Engineer: The target is a DUF4864 domain-containing protein from an Acidimicrobiaceae bacterium, possibly just one domain of it. The binder is an antibody Fv.

Target sequence: MAPTTNPNETVMCIEPYKTAVHERILTQIASLRDGAYEQAREHASESFKSSVDVAGFREIIESGFPFLAENQSVAFGRCRINDGTATVEVRFGEEPAITLVYFLVQSDNRWWIDGASPAVDGLADKIESS

Starting design: VH: QVQLQESGPELVKPGASVKISCKASGYTSLNYFISWVKQSNGKSLEWIGIIFAKFGLSNYNQKFKGKATLTVDQASSTAYMQLNSLTSEDSAVYYCVRSDVNEPYIWYWGQGTTLTVSS VL: DIVLTQSPSSIYASLGERVTLTCKASQDISGELNWFQQKPGKSPKTLIYRASSLFDGVPSRFSGGGSGQDYSLTISSLEFEDIGIYYCLQYHKKPKTFGGGTRLEIK

Structure prediction before any mutation:
């Protein structure tokens, strides 16, 4: 990344990163639709997994994001990357549609889901402990 | 020290609505859930639904969709359950239940709110 | 919905006696079951989580076991303060469901 005084240096996702993050997300959704929560959790970052076990992950999905396990259309929107982190907008369903922002981190040349949150005015904050 | 304080007993007429509160204290994070449980006739327990405090996203037992609405006020750490179109079958003790994201199987119960719907 | 059938519905037992309560699920719940105790006039209190794990501060005379569809709670030596209603809860599938309860009385 070029040096800059601008702390918000982000760029659009380019290949192969765009395909990689999309495939990670779709693979996790497929596992959720199969009820395979242990498999679905394995697509998360090590940081997320160290904080949330399989039971906690299932409770998050079932209580906060149940539409992820439902047979909904999935469409990708804006994808941004910044030095080993990425955000991806993902729309679920059509009427009403629900949009999440997925947060991903790169580790061992692969992309992992670090969190997701509802979109607010087209951009949602990263899920954090605080 | 996890503390849950529910609102006091309610006596209401059929057809009315009621809003029961559950104030959580001793927490420093929004990474928790509030579940609601109905206890009828002093024995029968039913899970109503759950809300994720951080995002206010909720999921319901299908039996209670349209009857119950779950909300949370993050600033005051207070969860609410509104019950609509009350009938005598809604007379029960209602518990709020907290669990943490990291240990969701460990349930911390409020003291219960008694609701009496009388004609 | 997953049905939990608790038996017996009531137990009368003597102090110091070993008591076993059962909870049978209508399908495999893979150990995703909790036990709660509700004393008269009080809210429920967690005893056992994940079928067999003892919650902090619960006396060691309580133990849980079982797998698949068949689960049990054992009190190795009944004490007077153990009077109350015991519930099982499954969280394997939504909606989460409770058993009907087992009432435990002394004598």
């Amino acid at each position: 990344m070029a040096p800059t005084t601008n702390p918000n240096e982000t760029v659009m996702c380019i290949e192969p990163y765009k395909t990689a993050v999309h495939e990670r997300i779709l693979t996790q959704i497929a596992s959720l639709r199969d009820g395979a929560y242990e498999q679905a959790r394995e697509h998360a970052s090590e940081s997320f997994k160290s904080s949330v076990d399989v039971a906690g992950f299932r409770e998050i999905i079932e209580s906060g994001f149940p539409f992820l396990a439902e047979n909904q259309s999935v469409a990708f929107g804006r994808c941004r990357i910044n030095d080993g982190t990425a955000t991806v907008e993902v729309r679920f369903g059509e009427e009403p549609a629900i949009t999440l922002v997925y947060f991903l981190v790169q580790s061992d040349n692969r992309w992992w889901i670090d969190g997701a949150s509802p979109a607010v005015d087209g951009l949602a904050d990263k899920i954090e402990s605080s | 020290q996890v503390q849950l304080q529910e609102s006091g007993p309610e006596l209401v007429k059929p057809g009315a609505s009621v809003k029961i509160s559950c104030k959580a204290s001793g927490y420093t994070s929004l990474n928790y859930f509030i579940s609601w449980v109905k206890q009828s006739n002093g024995k029968s327990l039913e899970w109503i639904g759950i809300i994720f405090a951080k995002f206010g996203l909720s999921n319901y037992n299908q039996k209670f969709k349209g009857k119950a609405t779950l909300t949370v006020d993050q600033a005051s750490s207070t969860a609410y359950m509104q019950l609509n179109s009350l009938t005598s079958e809604d007379s029960a003790v209602y518990y709020c239940v907290r669990s943490d994201v990291n240990e969701p199987y460990i349930w911390y119960w409020g003291q219960g709110t008694t609701l009496t719907v009388s004609s | 919905d997953i049905v939990l059938t608790q038996s017996p519905s009531s137990i009368y037992a003597s102090l110091g006696e070993r008591v076993t309560l059962t909870c049978k699920a209508s399908q495999d719940i893979s150990g995703e079951l909790n036990w709660f105790q509700q004393k008269p006039g009080k809210s429920p209190k967690t005893l056992i989580y994940r079928a067999s794990s003892l919650f902090d501060g619960v006396p060691s005379r309580f133990s849980g076991g079982g797998s698949g569809q068949d689960y049990s709670l054992t009190i190795s030596s009944l004490e007077f303060e153990d009077i109350g209603i015991y519930y099982c809860l499954q969280y394997h599938k939504k909606p989460k469901t409770f058993g009907g309860g087992t009432r435990l009385e002394i004598k």

Where does the antibody sit?

Analyst: On a site built from helices, including target E59, I60, E62 and S63, with loop residues V52 and F65 and a strand around S117 nearby. It offers both acidic and hydrophobic surfaces. Numbering is sequential along each chain, VH and VL included. All structures and binding effects here are computed estimates, untested by experiment. Each design is compared with the template, meaning the best design so far.

Engineer: Hypothetically, would VH P104E with VL Y91N make binding worse or better?

Analyst: Worse, by prediction. In the template, VH P104 in CDR-H3 rests against target A55, G56 and E59, while the backbone of VL Y91 hydrogen-bonds to target R58. The variant has no reliable pose, so its contacts are unknown. A glutamate beside target E59 could be repelled, but either substitution may be responsible.

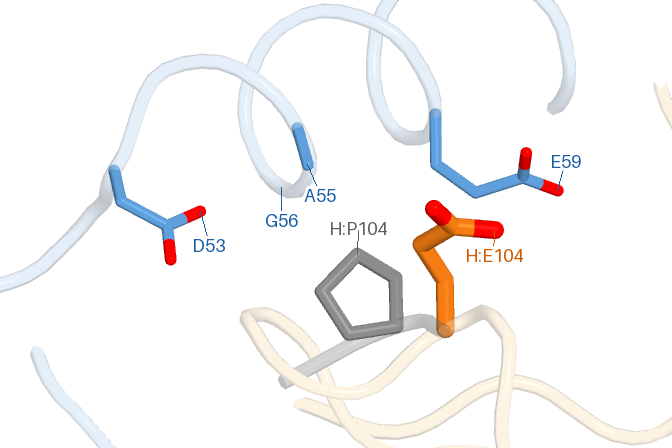
VH P104E near target D53, A55, G56 and E59, with the old side chain gray, the new one orange and target residues blue. Throughout, dashed lines are the polar contacts of just the one model drawn; only those that persist from model to model count as bonds in the text.

Engineer: Should VL K94Y be avoided?

Analyst: No, it greatly boosts predicted binding. The CDR-L3 lysine lies against target E62 and hydrogen-bonds to its backbone. Tyrosine keeps the packing and hydrogen-bonds to target E59 instead. A firm ring with a polar tip seems to suit this acidic spot better than a flexible positive chain, even though VH N102 loses its bond to the target S51 backbone. This becomes the template.

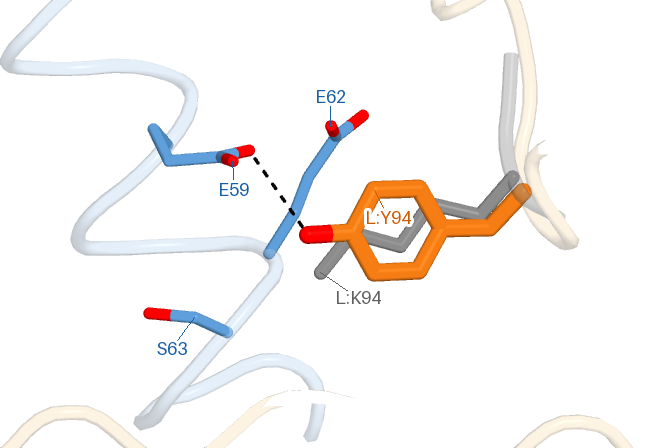
VL K94Y with target E59, E62 and S63.

Engineer: Predict the direction in which VH I50W with VH P104L shifts affinity.

Analyst: Downward; affinity likely drops sharply. VH I50 in CDR-H2 contacts target S63, and VH P104 covers target A55, G56 and E59. The variant cannot be placed with confidence. Tryptophan may crowd the helix, or leucine may loosen a loop that proline stiffens; the pair doesn't separate these possibilities.

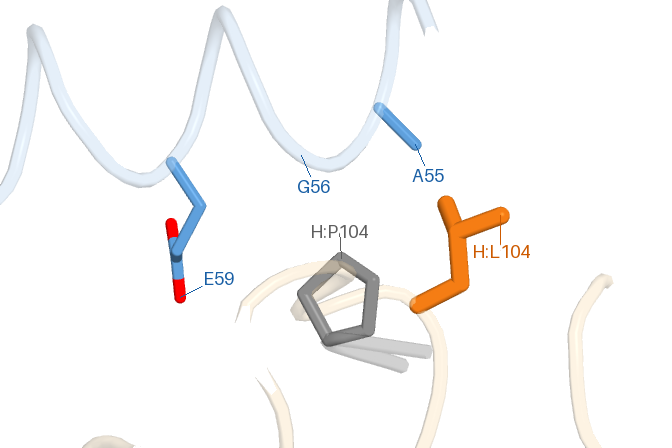
VH P104L, with the variant laid onto the earlier pose, beside target A55, G56 and E59.

Engineer: If VH L57Y and VL Y94D went in, would the complex be more or less stable?

Analyst: Much less stable, as modeled. VH L57 in CDR-H2 leans on target G64 and F65, and VL Y94 engages target E59 and E62. No dependable pose emerges for the variant. Aspartate would bring negative charge toward those glutamates, and tyrosine may be too bulky at VH 57, though neither is tested alone.

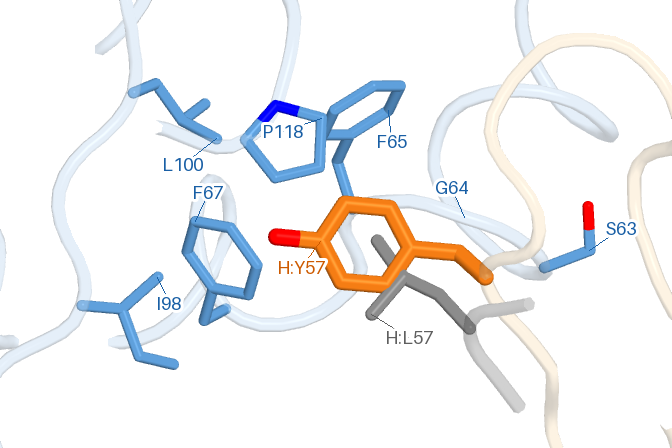
VH L57Y with target S63, G64, F65 and P118 among the surrounding residues.

Engineer: How should VH L57G with VH S58I rank against the template?

Analyst: Above it in predicted binding. Glycine gives up most of the leucine's contact with target G64 and F65. Isoleucine only grazes target S63 and G64, much as the serine grazes S63. The larger change is nearby: VH F55 trades packing on target S117 and P118 for F48, G115 and A116, while VH F33 leaves target S63. I infer that the pair lets CDR-H2 seat its phenylalanine better. Both substitutions enter the template.

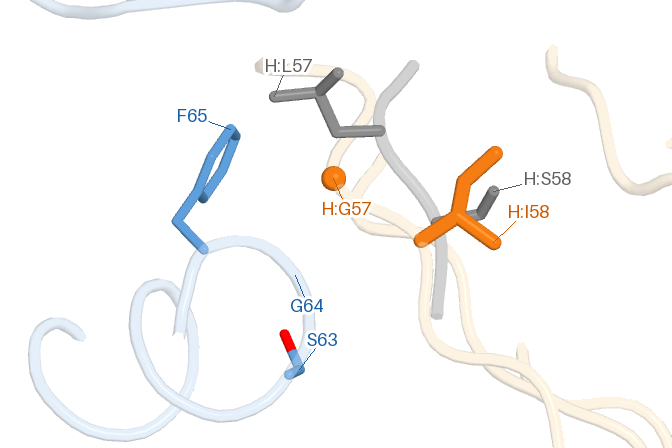
VH L57G and S58I, with the old binder laid onto the new pose, beside target S63, G64 and F65.

Engineer: Would VH G57A with VL Y94F make it a worse or better binder?

Analyst: Far worse, according to the predictions. Alanine restores packing on target G64 and F65. Phenylalanine still lies against target E62 and S63, but lacks the hydroxyl that bonds to E59. Elsewhere, VH N59 moves its hydrogen bond from the target S63 backbone to that of E62, VH N31 bonds to target S51, and VL E32 forms a salt bridge with target R58. These additions don't rescue the design. The missing hydroxyl is a plausible cause, as is reduced backbone freedom at VH 57.

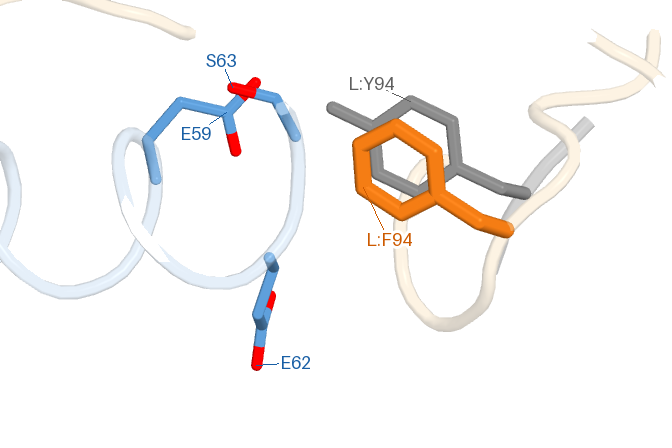
VL Y94F with target E59, E62 and S63.

Engineer: Should VH F52Y with VH G56H be avoided?

Analyst: Not necessarily; the pair is about neutral for predicted binding. In CDR-H2, either ring at VH 52 sits against target I60, and histidine at VH 56 only brushes target P118, as glycine does. The added polar groups show no new partners, and the template stays as it is.

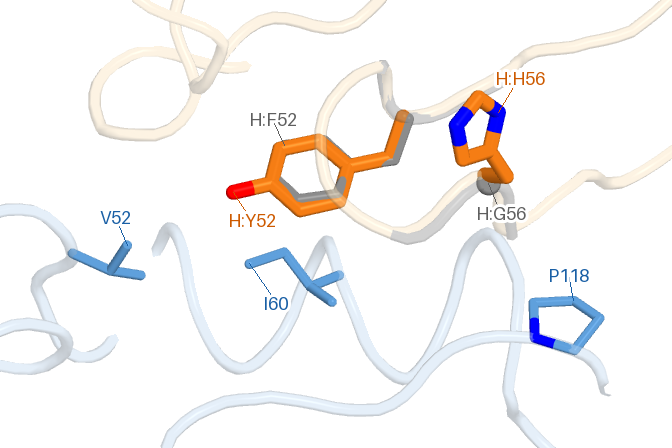
VH F52Y and G56H with target V52, I60 and P118.

Engineer: Which way does affinity move with VH G56S and VL Y94G?

Analyst: Likely downward. Serine keeps the same faint contact with target P118. Glycine at VL 94, however, has no lasting contact with the target, giving up both the bond to E59 and the packing on E62 and S63. That loss is the likelier explanation, although the serine could contribute.

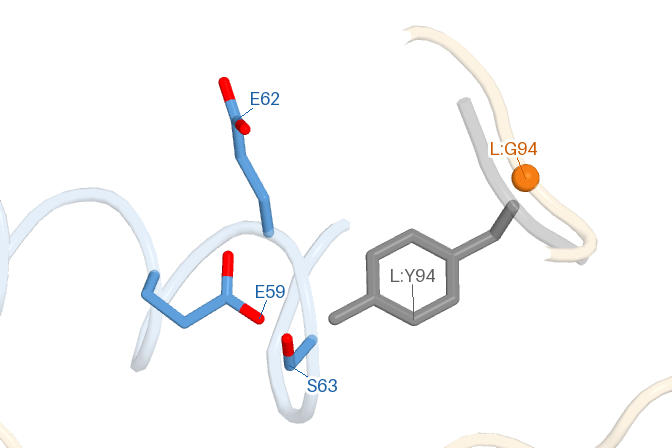
VL Y94G with target E59, E62 and S63.

Engineer: With VH F52Y alone, would the complex be more or less stable?

Analyst: Less stable in the prediction. Tyrosine packs against target I60 just as phenylalanine does, but VH F55 loses contact with target F65. The hydroxyl may slightly disturb this hydrophobic cluster. Since the same substitution is neutral alongside VH G56H, the histidine may offset it, though the contacts don't show how.

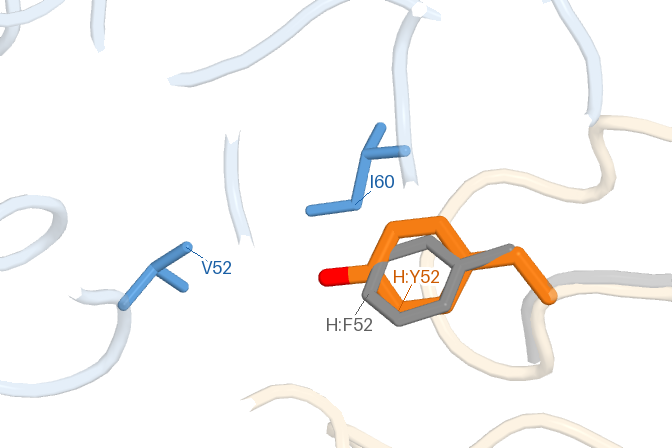
VH F52Y with target V52 and I60.

Engineer: Where should VH N31I rank against the template?

Analyst: Below it for expected binding. This CDR-H1 asparagine skims target S51 and V52, whereas isoleucine skims I60 and the pose shifts. VH F33 gains target S63, and VH F52 gains S63 and G64, but VH F55 comes away from target F48, G115 and A116. A hydrophobic residue at this edge apparently favors a pose that sacrifices more valuable packing.

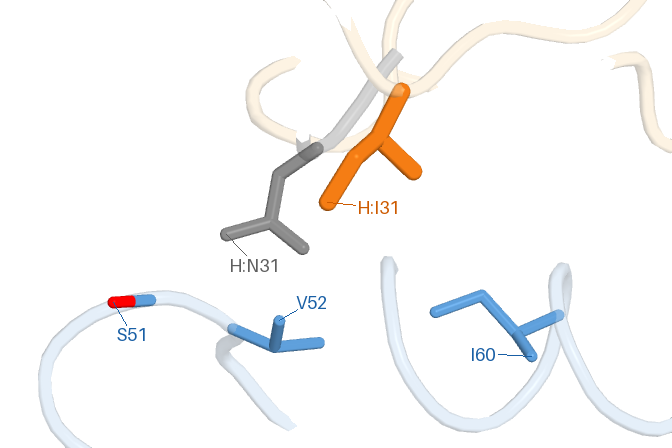
VH N31I with target S51, V52 and I60.

Engineer: Hypothetically, would VH F33L with VL E32D weaken or strengthen binding?

Analyst: Weaken it greatly, by prediction. VH F33 in CDR-H1 lies across target E59 and I60, while VL E32 in CDR-L1 has no consistent partner on the target in this template. The variant has no trustworthy pose. I suspect leucine cannot replace the broad aromatic face, but the shorter aspartate isn't cleared.

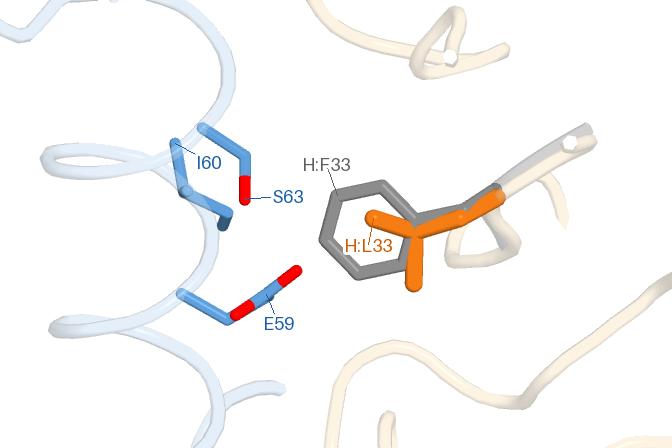
VH F33L with target E59, I60 and S63.

Engineer: Is VH V101K one to avoid?

Analyst: Yes, predicted binding drops steeply. This CDR-H3 valine nestles against target V52, G56 and I60, and with lysine the complex has no well-defined pose. A long, charged side chain probably fits poorly in that small nonpolar space, even on a site with acidic residues nearby.

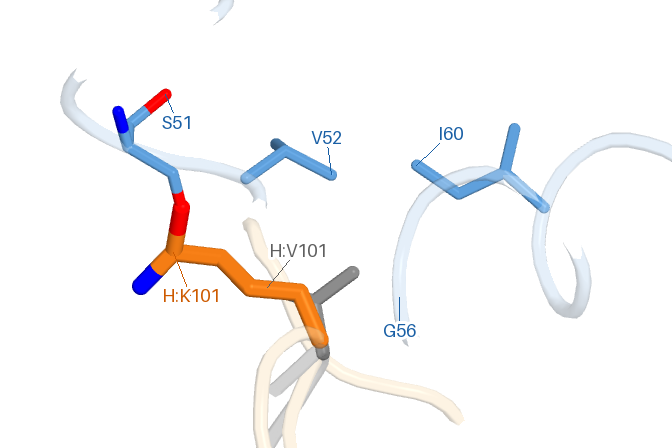
VH V101K with target S51, V52, G56 and I60.

Engineer: Predict how VH Y105F with VL K96R shifts affinity.

Analyst: Upward; affinity likely rises. VH Y105 in CDR-H3 has no stable target contact, whereas phenylalanine packs against target E59. In CDR-L3, arginine preserves the lysine's salt bridge to that same glutamate. The ring may shelter the charge pair, and arginine's broad tip may hold the carboxylate better, but the credit belongs to the pair. Both are carried into the template.

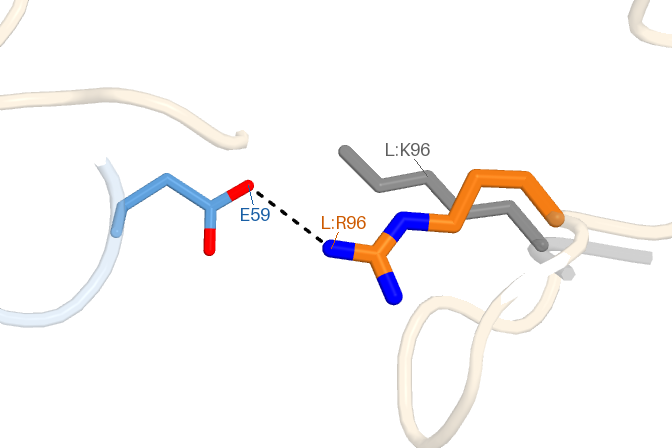
VL K96R with target E59.

Engineer: If VH F55Q went in, would the complex gain or lose stability?

Analyst: It is predicted to lose a great deal. VH F55 packs against target F48, F65, G115 and A116, and its backbone hydrogen-bonds to S117. Glutamine abandons all of that and rests on target I127. VH N59 also replaces VH I50 in packing on target S63. A flexible polar side chain appears unable to fill the phenylalanine's hydrophobic seat.

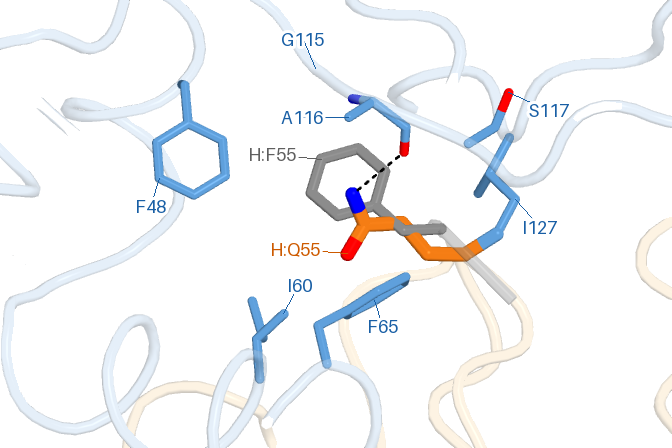
VH F55Q with target F48, I60, F65, G115, A116, S117 and I127.

Engineer: Which design is best overall?

Analyst: The one carrying VH L57G, S58I and Y105F with VL K94Y and K96R. Its predicted binding is far better than the starting design's, and its modeled interface is well defined.

Final design: VH: QVQLQESGPELVKPGASVKISCKASGYTSLNYFISWVKQSNGKSLEWIGIIFAKFGGINYNQKFKGKATLTVDQASSTAYMQLNSLTSEDSAVYYCVRSDVNEPFIWYWGQGTTLTVSS VL: DIVLTQSPSSIYASLGERVTLTCKASQDISGELNWFQQKPGKSPKTLIYRASSLFDGVPSRFSGGGSGQDYSLTISSLEFEDIGIYYCLQYHKYPRTFGGGTRLEIK

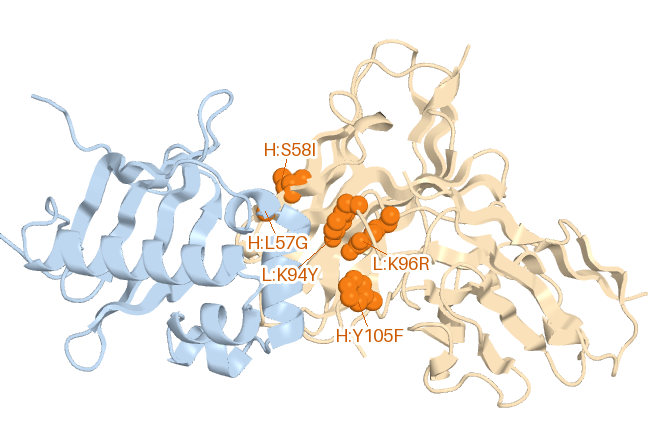
The whole final complex, with the target pale blue, the binder pale orange and side chains that differ from the start as orange spheres.

Engineer: So what does this target want from a binder?

Analyst: The predictions favor surrounding target E59 with a tyrosine hydrogen bond from VL 94, a salt bridge from arginine at VL 96, and packing from VH F33, P104 and F105. They also favor nonpolar contacts: phenylalanine at VH 55 against target F48 and F65, phenylalanine at VH 52 against I60, and compact valine at VH 101 between V52 and I60. Glycine at VH 57 with isoleucine at VH 58 seems to help that packing.

They argue against lysine at VH 101, glutamine at VH 55 and isoleucine at VH 31. With less certainty, because those substitutions come in pairs, they disfavor acidic residues near target E59, extra bulk at VH 50 or 57, and giving up VH F33, VH P104 or VL Y94.